User: A leucine in a loop of the target, a PH domain-containing protein from Bacillota, sits among several side chains of an 84-residue minibinder.

Target sequence: MTVNQAILAVQGKPVGMLNRFSSGYAESLLLPGETVLAAAEANIRTGRGHYPGIVVITDQRILAVCGLPGIRRSIILQRNELEQCAETSTLLQYRASFLTRTATFSMSVSPDVGEAFSAYIAQINGEEFEDIQLDTGNSILNPKLLRNLKRNKLRREREKARTTARDV

Starting binder: MTIIRKRPYNRGGRRYYLEHELTFTPFEEDGEAFYSVKVRVSAYDADEPDGDPVESEESEYIFPASAFASEEDFQDLFVEFLRR

The predicted pose of the binder on its target:
């Protein structure tokens, strides 16, 4: 599945003109054999600024991509190195934040897009998370998300155990 | 300042109108040109259209001016992005 196909599947509409270069750039960053699971146009935060871009979830990584003429920005997080994943939803926005030892970003999308996208966020390994101040200086994890991440970690461990037993 | 007209928005079985208020500001830093756009989005209860918004959020986007053919082109592309 291409990044553009994933965007269409999640959003119900194709990538817009502002992000046309971002989707092509995101596609170029994929590794051989890497499987795109979900993608969406998003407002991406690093530090105090926001820019439109694309977030991609694959079987290996989480990518935040902004591609415009003269701009190639990406933040690439390994899923197995994720230390914190927080999400919130309001009437106006769904937000998710991602943190590893080396990199962080947050994203926001419309709530309808966020519902579709959050299923893939919930599949991310639910390793134990600590409260961490993000670039905004105001990072308090949603208690529901923390419970879901811990539950997802346990589910992944049980699934790995079943797969290993079956292979033996 | 540009105001994008309220549009219908249905969420959780309730009807809302959304209004986007855009402020476009070109600026220069260290000899490089940029466009700033500040966006306030507000939700109004459709049953109380003259009331206070039930929720508002603000954000700012900053782009290098060199990424666009003109300020008008940037503004048109950004408005299209918001209307999606």
């Amino acid at each position: 599945m291409t990044v553009n196909q994933a965007i269409l599947a999640v959003q119900g509409k194709p990538v817009g003109m502002l992000n046309r270069f971002s989707s092509g750039y995101a596609e170029s960053l994929l590794l051989p054999g890497e499987t795109v699971l979900a993608a969406a146009e998003a407002n991406i935060r690093t530090g105090r600024g926001h820019y439109p871009g694309i977030v991609v979830i694959t079987d290996q990584r989480i990518l935040a991509v902004c591609g415009l003429p003269g701009i190639r920005r990406s933040i690439i997080l390994q899923r197995n190195e994720l230390e914190q994943c927080a999400e919130t939803s309001t009437l106006l926005q769904y937000r998710a934040s991602f943190l590893t030892r080396t990199a962080t970003f947050s994203m926001s999308v419309s709530p309808d897009v966020g519902e579709a996208f959050s299923a893939y966020i919930a599949q991310i390994n639910g390793e134990e998370f600590e409260d961490i101040q993000l670039d905004t200086g105001n990072s308090i994890l949603n208690p529901k998300l923390l419970r879901n991440l811990k539950r997802n970690k346990l589910r992944r461990e049980r699934e790995k155990a079943r797969t290993t037993a079956r292979d033996v | 300042m540009t105001i994008i007209r309220k549009r219908p928005y249905n969420r959780g079985g309730r009807r809302y109108y959304l209004e986007h208020e855009l402020t476009f500001t070109p600026f220069e830093e260290d000899g490089e040109a940029f466009y700033s756009v500040k966006v306030r989005v507000s939700a109004y209860d459709a049953d109380e259209p003259d009331g206070d918004p039930v929720e508002s959020e603000e954000s700012e986007y900053i782009f290098p001016a060199s990424a666009f053919a003109s300020e008008e082109d940037f503004q048109d592309l950004f408005v299209e992005f918001l209307r999606r």

Model: That is target L91, met by binder Y9, R11, Y16 and E55. Every structure here, like every rise or fall in binding, is a computational estimate, not a measurement.

User: Is binding lower or higher after R11->N + Y16->W + F68->L?

Model: Much lower, by prediction. Binder R11 forms salt bridges with target D112 and E115, which short, neutral asparagine loses. W16 still meets target L91, but the binder's new L68 gives up phenylalanine's contact with target L18 and L68, and the pose shifts.

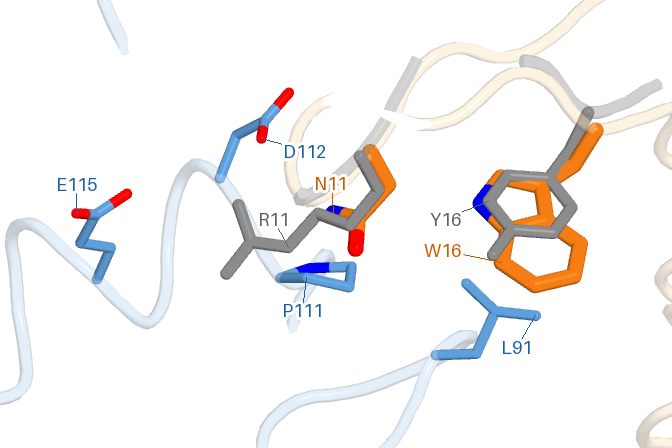
R11->N + Y16->W near target L91, P111, D112 and E115, with old side chains gray, new ones orange and target residues blue. In every panel, a dashed line is a polar contact in that particular model; only those that persist from model to model count as bonds in the text.

User: True or false: E55->I + A67->H favors binding.

Model: False; it is predicted to disfavor binding strongly. Binder E55, on strand 4, hydrogen-bonds to target T90 and the L91 backbone, which isoleucine's side chain cannot do. Histidine might also crowd target L68, but the mutant has no reliable pose to check.

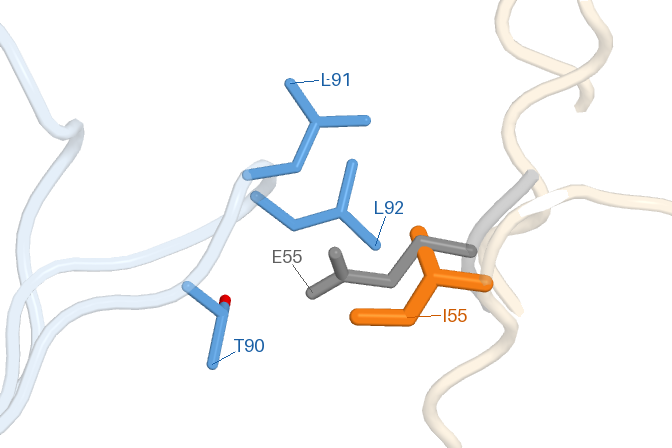
E55->I near target T90, L91 and L92.

User: Is A43->L + F63->Y + F78->Q worse at binding than the parent sequence?

Model: Yes, it is predicted to be worse. Binder L43 gains packing against target L91 and L92, and Y63 adds target L18. However, the binder's helix slips off target M17 and P52, perhaps because polar Q78 suits this greasy surface poorly.

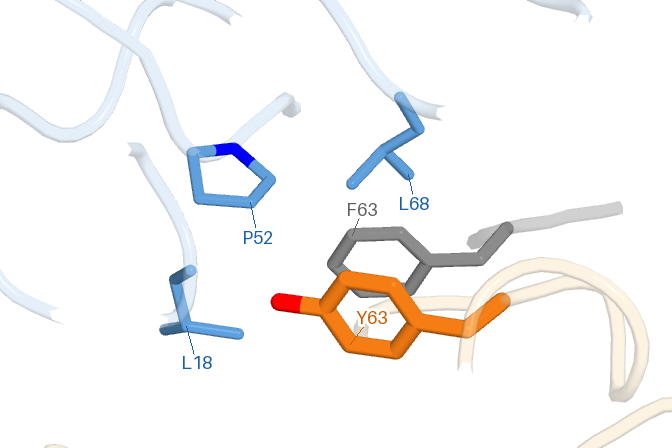
F63->Y near target L18, P52 and L68.

User: What does E57->I + S59->R + D73->E do to affinity?

Model: It raises predicted affinity, and this mutant becomes the parent sequence. On strand 4, I57 trades a salt bridge with target R95 for packing along L92 and Q93. Where serine only grazed the target, the longer R59 lies against N43 and H50 and hydrogen-bonds to Q93 and S108. Binder E73 makes no lasting contact.

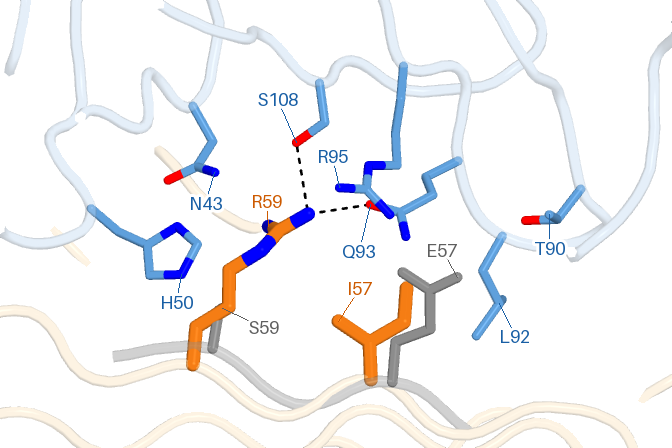
E57->I + S59->R near target N43, H50, L92, Q93, R95 and S108.

User: Does I57->E + R59->S weaken or strengthen the association?

Model: It weakens it in the model. The salt bridge to target R95 returns, but the hydrogen bonds to Q93 and S108 go. Since binder E73 remains, this points to the strand 4 pair as the source of the earlier gain.

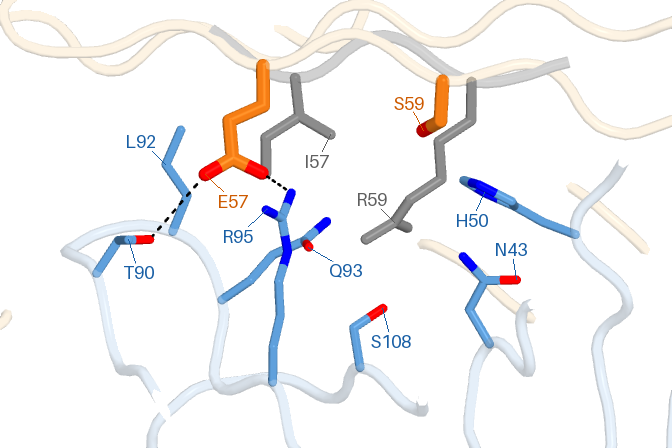
I57->E + R59->S near target H50, L92, Q93, R95 and S108.

User: Would one expect Y9->F + L77->S to bind less well than the parent sequence?

Model: Yes, far weaker binding is expected. Without its hydroxyl, binder residue 9 loses the hydrogen bond to the target's L91 backbone and most of its packing there. On the helix, small, polar S77 keeps target L18 but loses M17. Either could be costly.

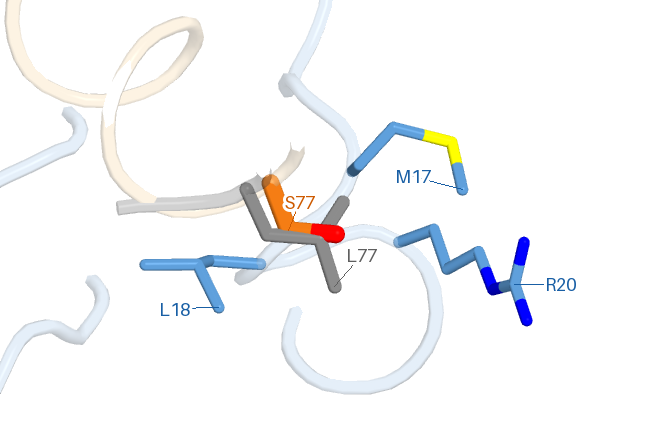
L77->S near target M17, L18 and R20.

User: Is binding lower or higher after Y16->M + A43->F + L77->Y?

Model: Predicted binding is far lower. Binder M16 leaves target L91, and as F43 moves against that leucine, binder Y9 loses its hold, suggesting crowding. Y77 swaps target M17 for L68.

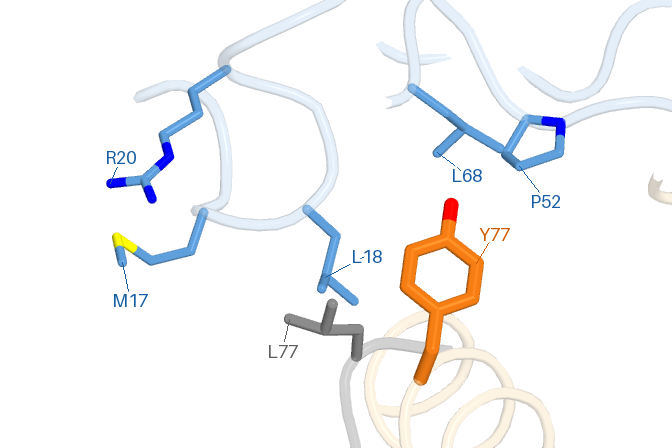
L77->Y near target M17, L18, P52 and L68.

User: True or false: R59->S + Y61->F + R84->T favors binding.

Model: False; the prediction is weaker binding. Binder F61 keeps tyrosine's packing on target N43, H50, Y51 and P52, but cannot hydrogen-bond to N43. S59 loses target Q93 and S108, and T84 loses the salt bridge to target E41. Shape alone seems insufficient here.

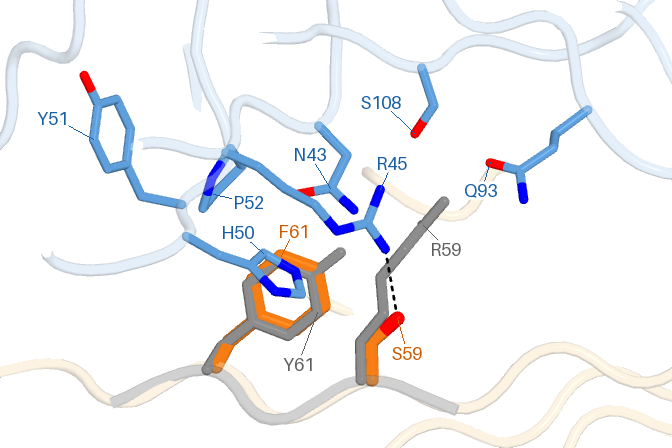
R59->S + Y61->F near target N43, H50, Y51, P52, Q93 and S108.

User: Is V54->E + F68->P + F78->Q worse than the parent sequence?

Model: Yes, much worse in the model. Proline in the binder's loop loses phenylalanine's contact with target L18 and L68, and Q78 drops its light touch on L18, probably leaving that hydrophobic patch poorly covered. Binder residue 54 only brushes target L91 either way.

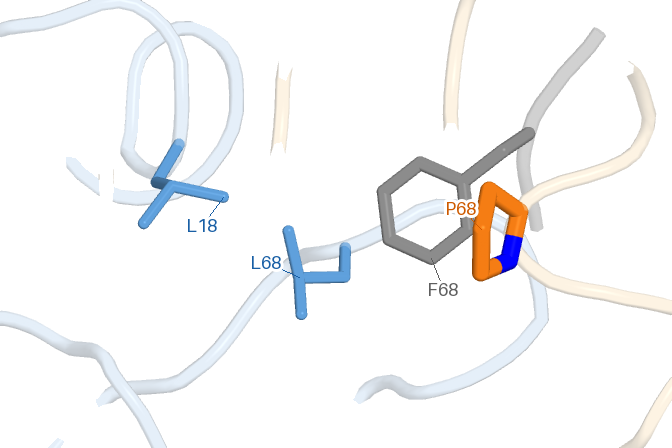
F68->P near target L18 and L68.

User: What does F74->H + L82->A do to affinity?

Model: It raises computed affinity, and both mutations join the parent sequence. Neither helix position steadily touches the target, before or after. Binder E73 gains a salt bridge to target R20, and F63 reaches target I71, so the helix may settle differently, though other contacts are lost.

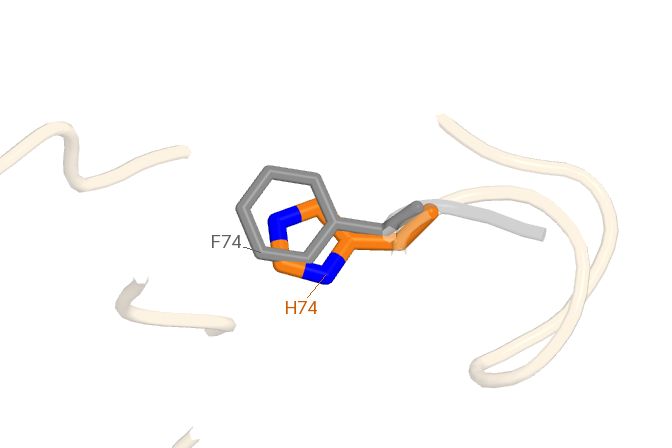
F74->H, with no target residue close enough to draw.

User: Does R11->F + L77->F weaken or strengthen the association?

Model: It is predicted to weaken it. Binder F11 keeps target L91 and finds N142 and P143, but forfeits the salt bridges to D112 and E115. F77 exchanges target M17 for P52 and L68. The new packing apparently fails to repay those losses.

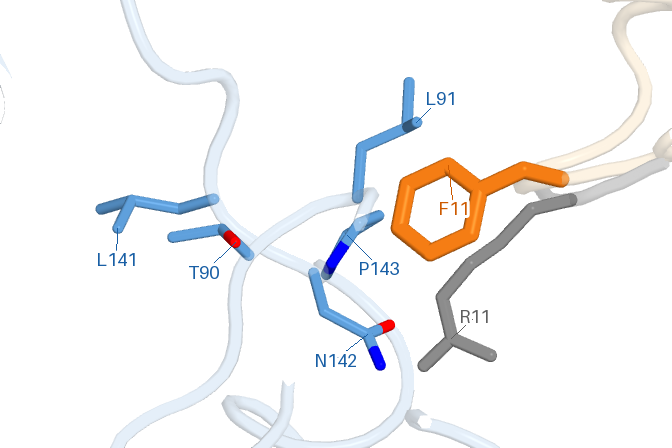
R11->F, with the old binder laid onto the new pose, near target L91, N142 and P143.

User: Would one expect R11->M + S56->I + L77->W to bind less well?

Model: Yes, the expected drop is large. Binder M11 preserves arginine's packing on target L91 and P111 but has no charge for the acidic pair. Bulky W77 loses target M17, and neighboring F78 comes away from target L18 and P52. I56 offers no lasting contact.

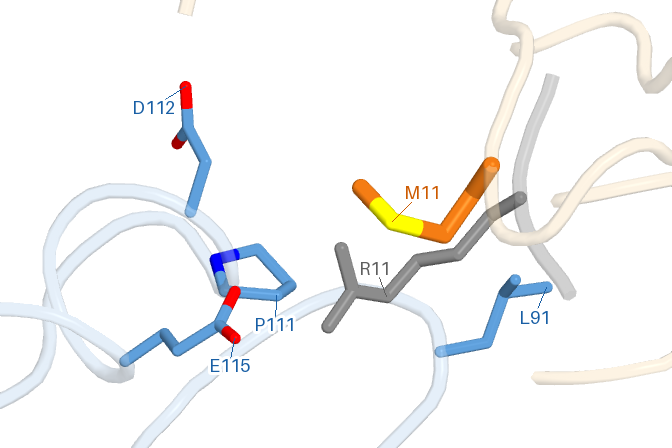
R11->M near target L91, P111, D112 and E115.

User: Is binding lower or higher after A43->V + R59->L + Y61->K?

Model: Far lower, as modelled. Binder L59 cannot make arginine's hydrogen bonds, and flexible K61 retains only target P52 from the surface tyrosine's ring covered. Although V43 adds target L91, the pose shifts, plausibly because strand 4 loses its anchors.

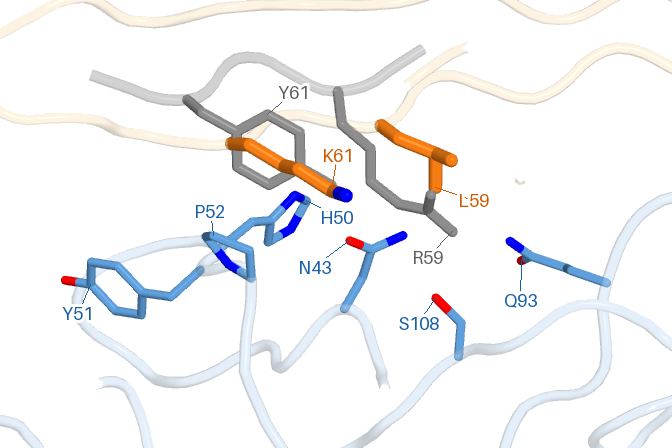
R59->L + Y61->K near target N43, H50, Y51, P52, Q93 and S108.

User: True or false: Y16->T + F63->I favors binding.

Model: False; computed binding falls. Both mutations shrink an aromatic side chain. Binder T16 hardly reaches target L91, and I63 only skims target P52, L68 and I71, suggesting that being hydrophobic is not enough without reach.

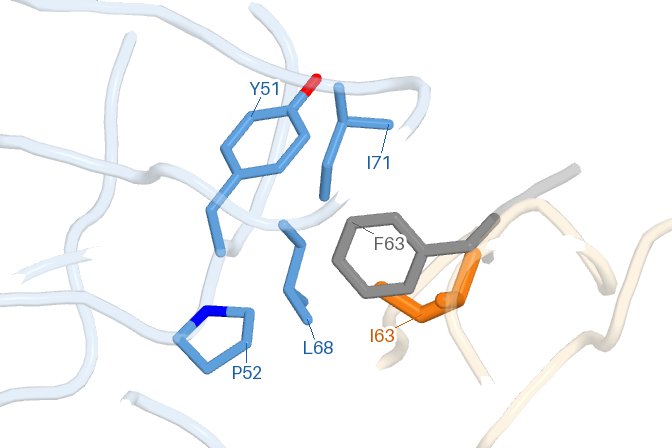
F63->I near target Y51, P52, L68 and I71.

User: Is N10->E + R59->F worse than the parent sequence?

Model: Yes, it is predicted to be worse. Binder F59 still rests against target N43 and H50, but cannot hydrogen-bond to Q93 or S108. That is the likelier cause, since binder residue 10 stays clear of the target.

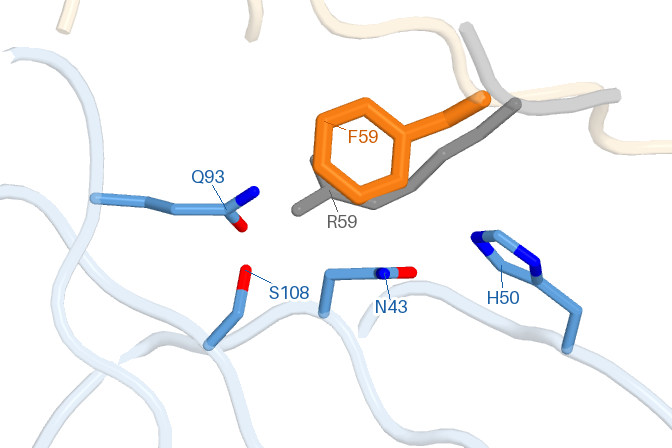
R59->F near target N43, H50, Q93 and S108.

User: What does L22->F + I62->V + V79->I do to affinity?

Model: It raises predicted affinity, giving a new parent sequence. These positions, on strand 2, strand 4 and the helix, make no lasting target contact before or after. Binder F81 picks up target A42, but the contacts do little to explain the gain.

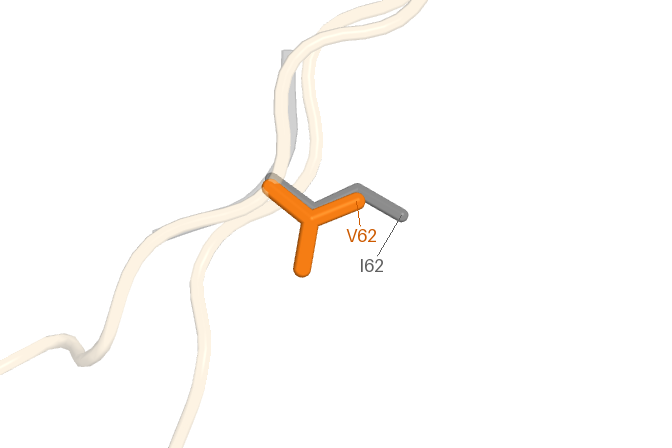
I62->V, with no target residue close enough to draw.

User: Which design is best overall?

Model: That one, with a confidently modelled interface and far better predicted binding than the start. It carries L22->F + E57->I + S59->R + I62->V + D73->E + F74->H + V79->I + L82->A.

Final binder: MTIIRKRPYNRGGRRYYLEHEFTFTPFEEDGEAFYSVKVRVSAYDADEPDGDPVESIEREYVFPASAFASEEEHQDLFIEFARR

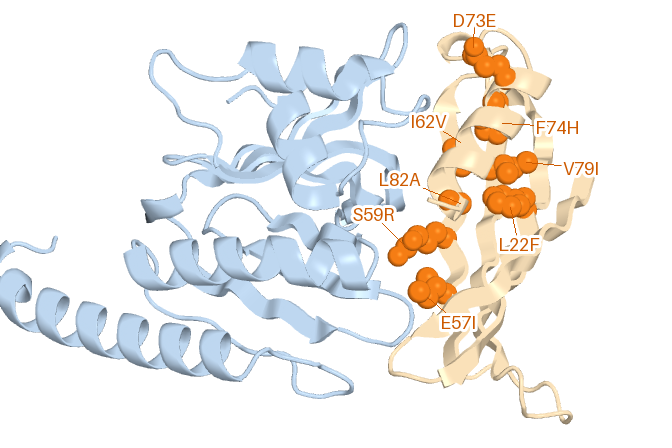
The final complex, target pale blue and binder pale orange, with side chains that differ from the start as orange spheres.

User: What does this target want from a binder?

Model: Mutations came in groups, so individual preferences are inferred. Around target L91 and L92, the predictions favor binder Y9 and E55 for backbone hydrogen bonds, Y16 and I57 for packing, and positively charged R11 facing target D112 and E115.

Further along strand 4, they favor side chains that both pack and hydrogen-bond: R59 reaching target Q93 and S108, and Y61 at target N43. Over the hydrophobic patch of target M17, L18, P52 and L68, they favor binder F63, F68, F78 and F81, with leucine at 77. Binder R84 pairs with target E41.

They disfavor removing those polar partners, shrinking the aromatic side chains, and putting serine or an aromatic residue at binder position 77.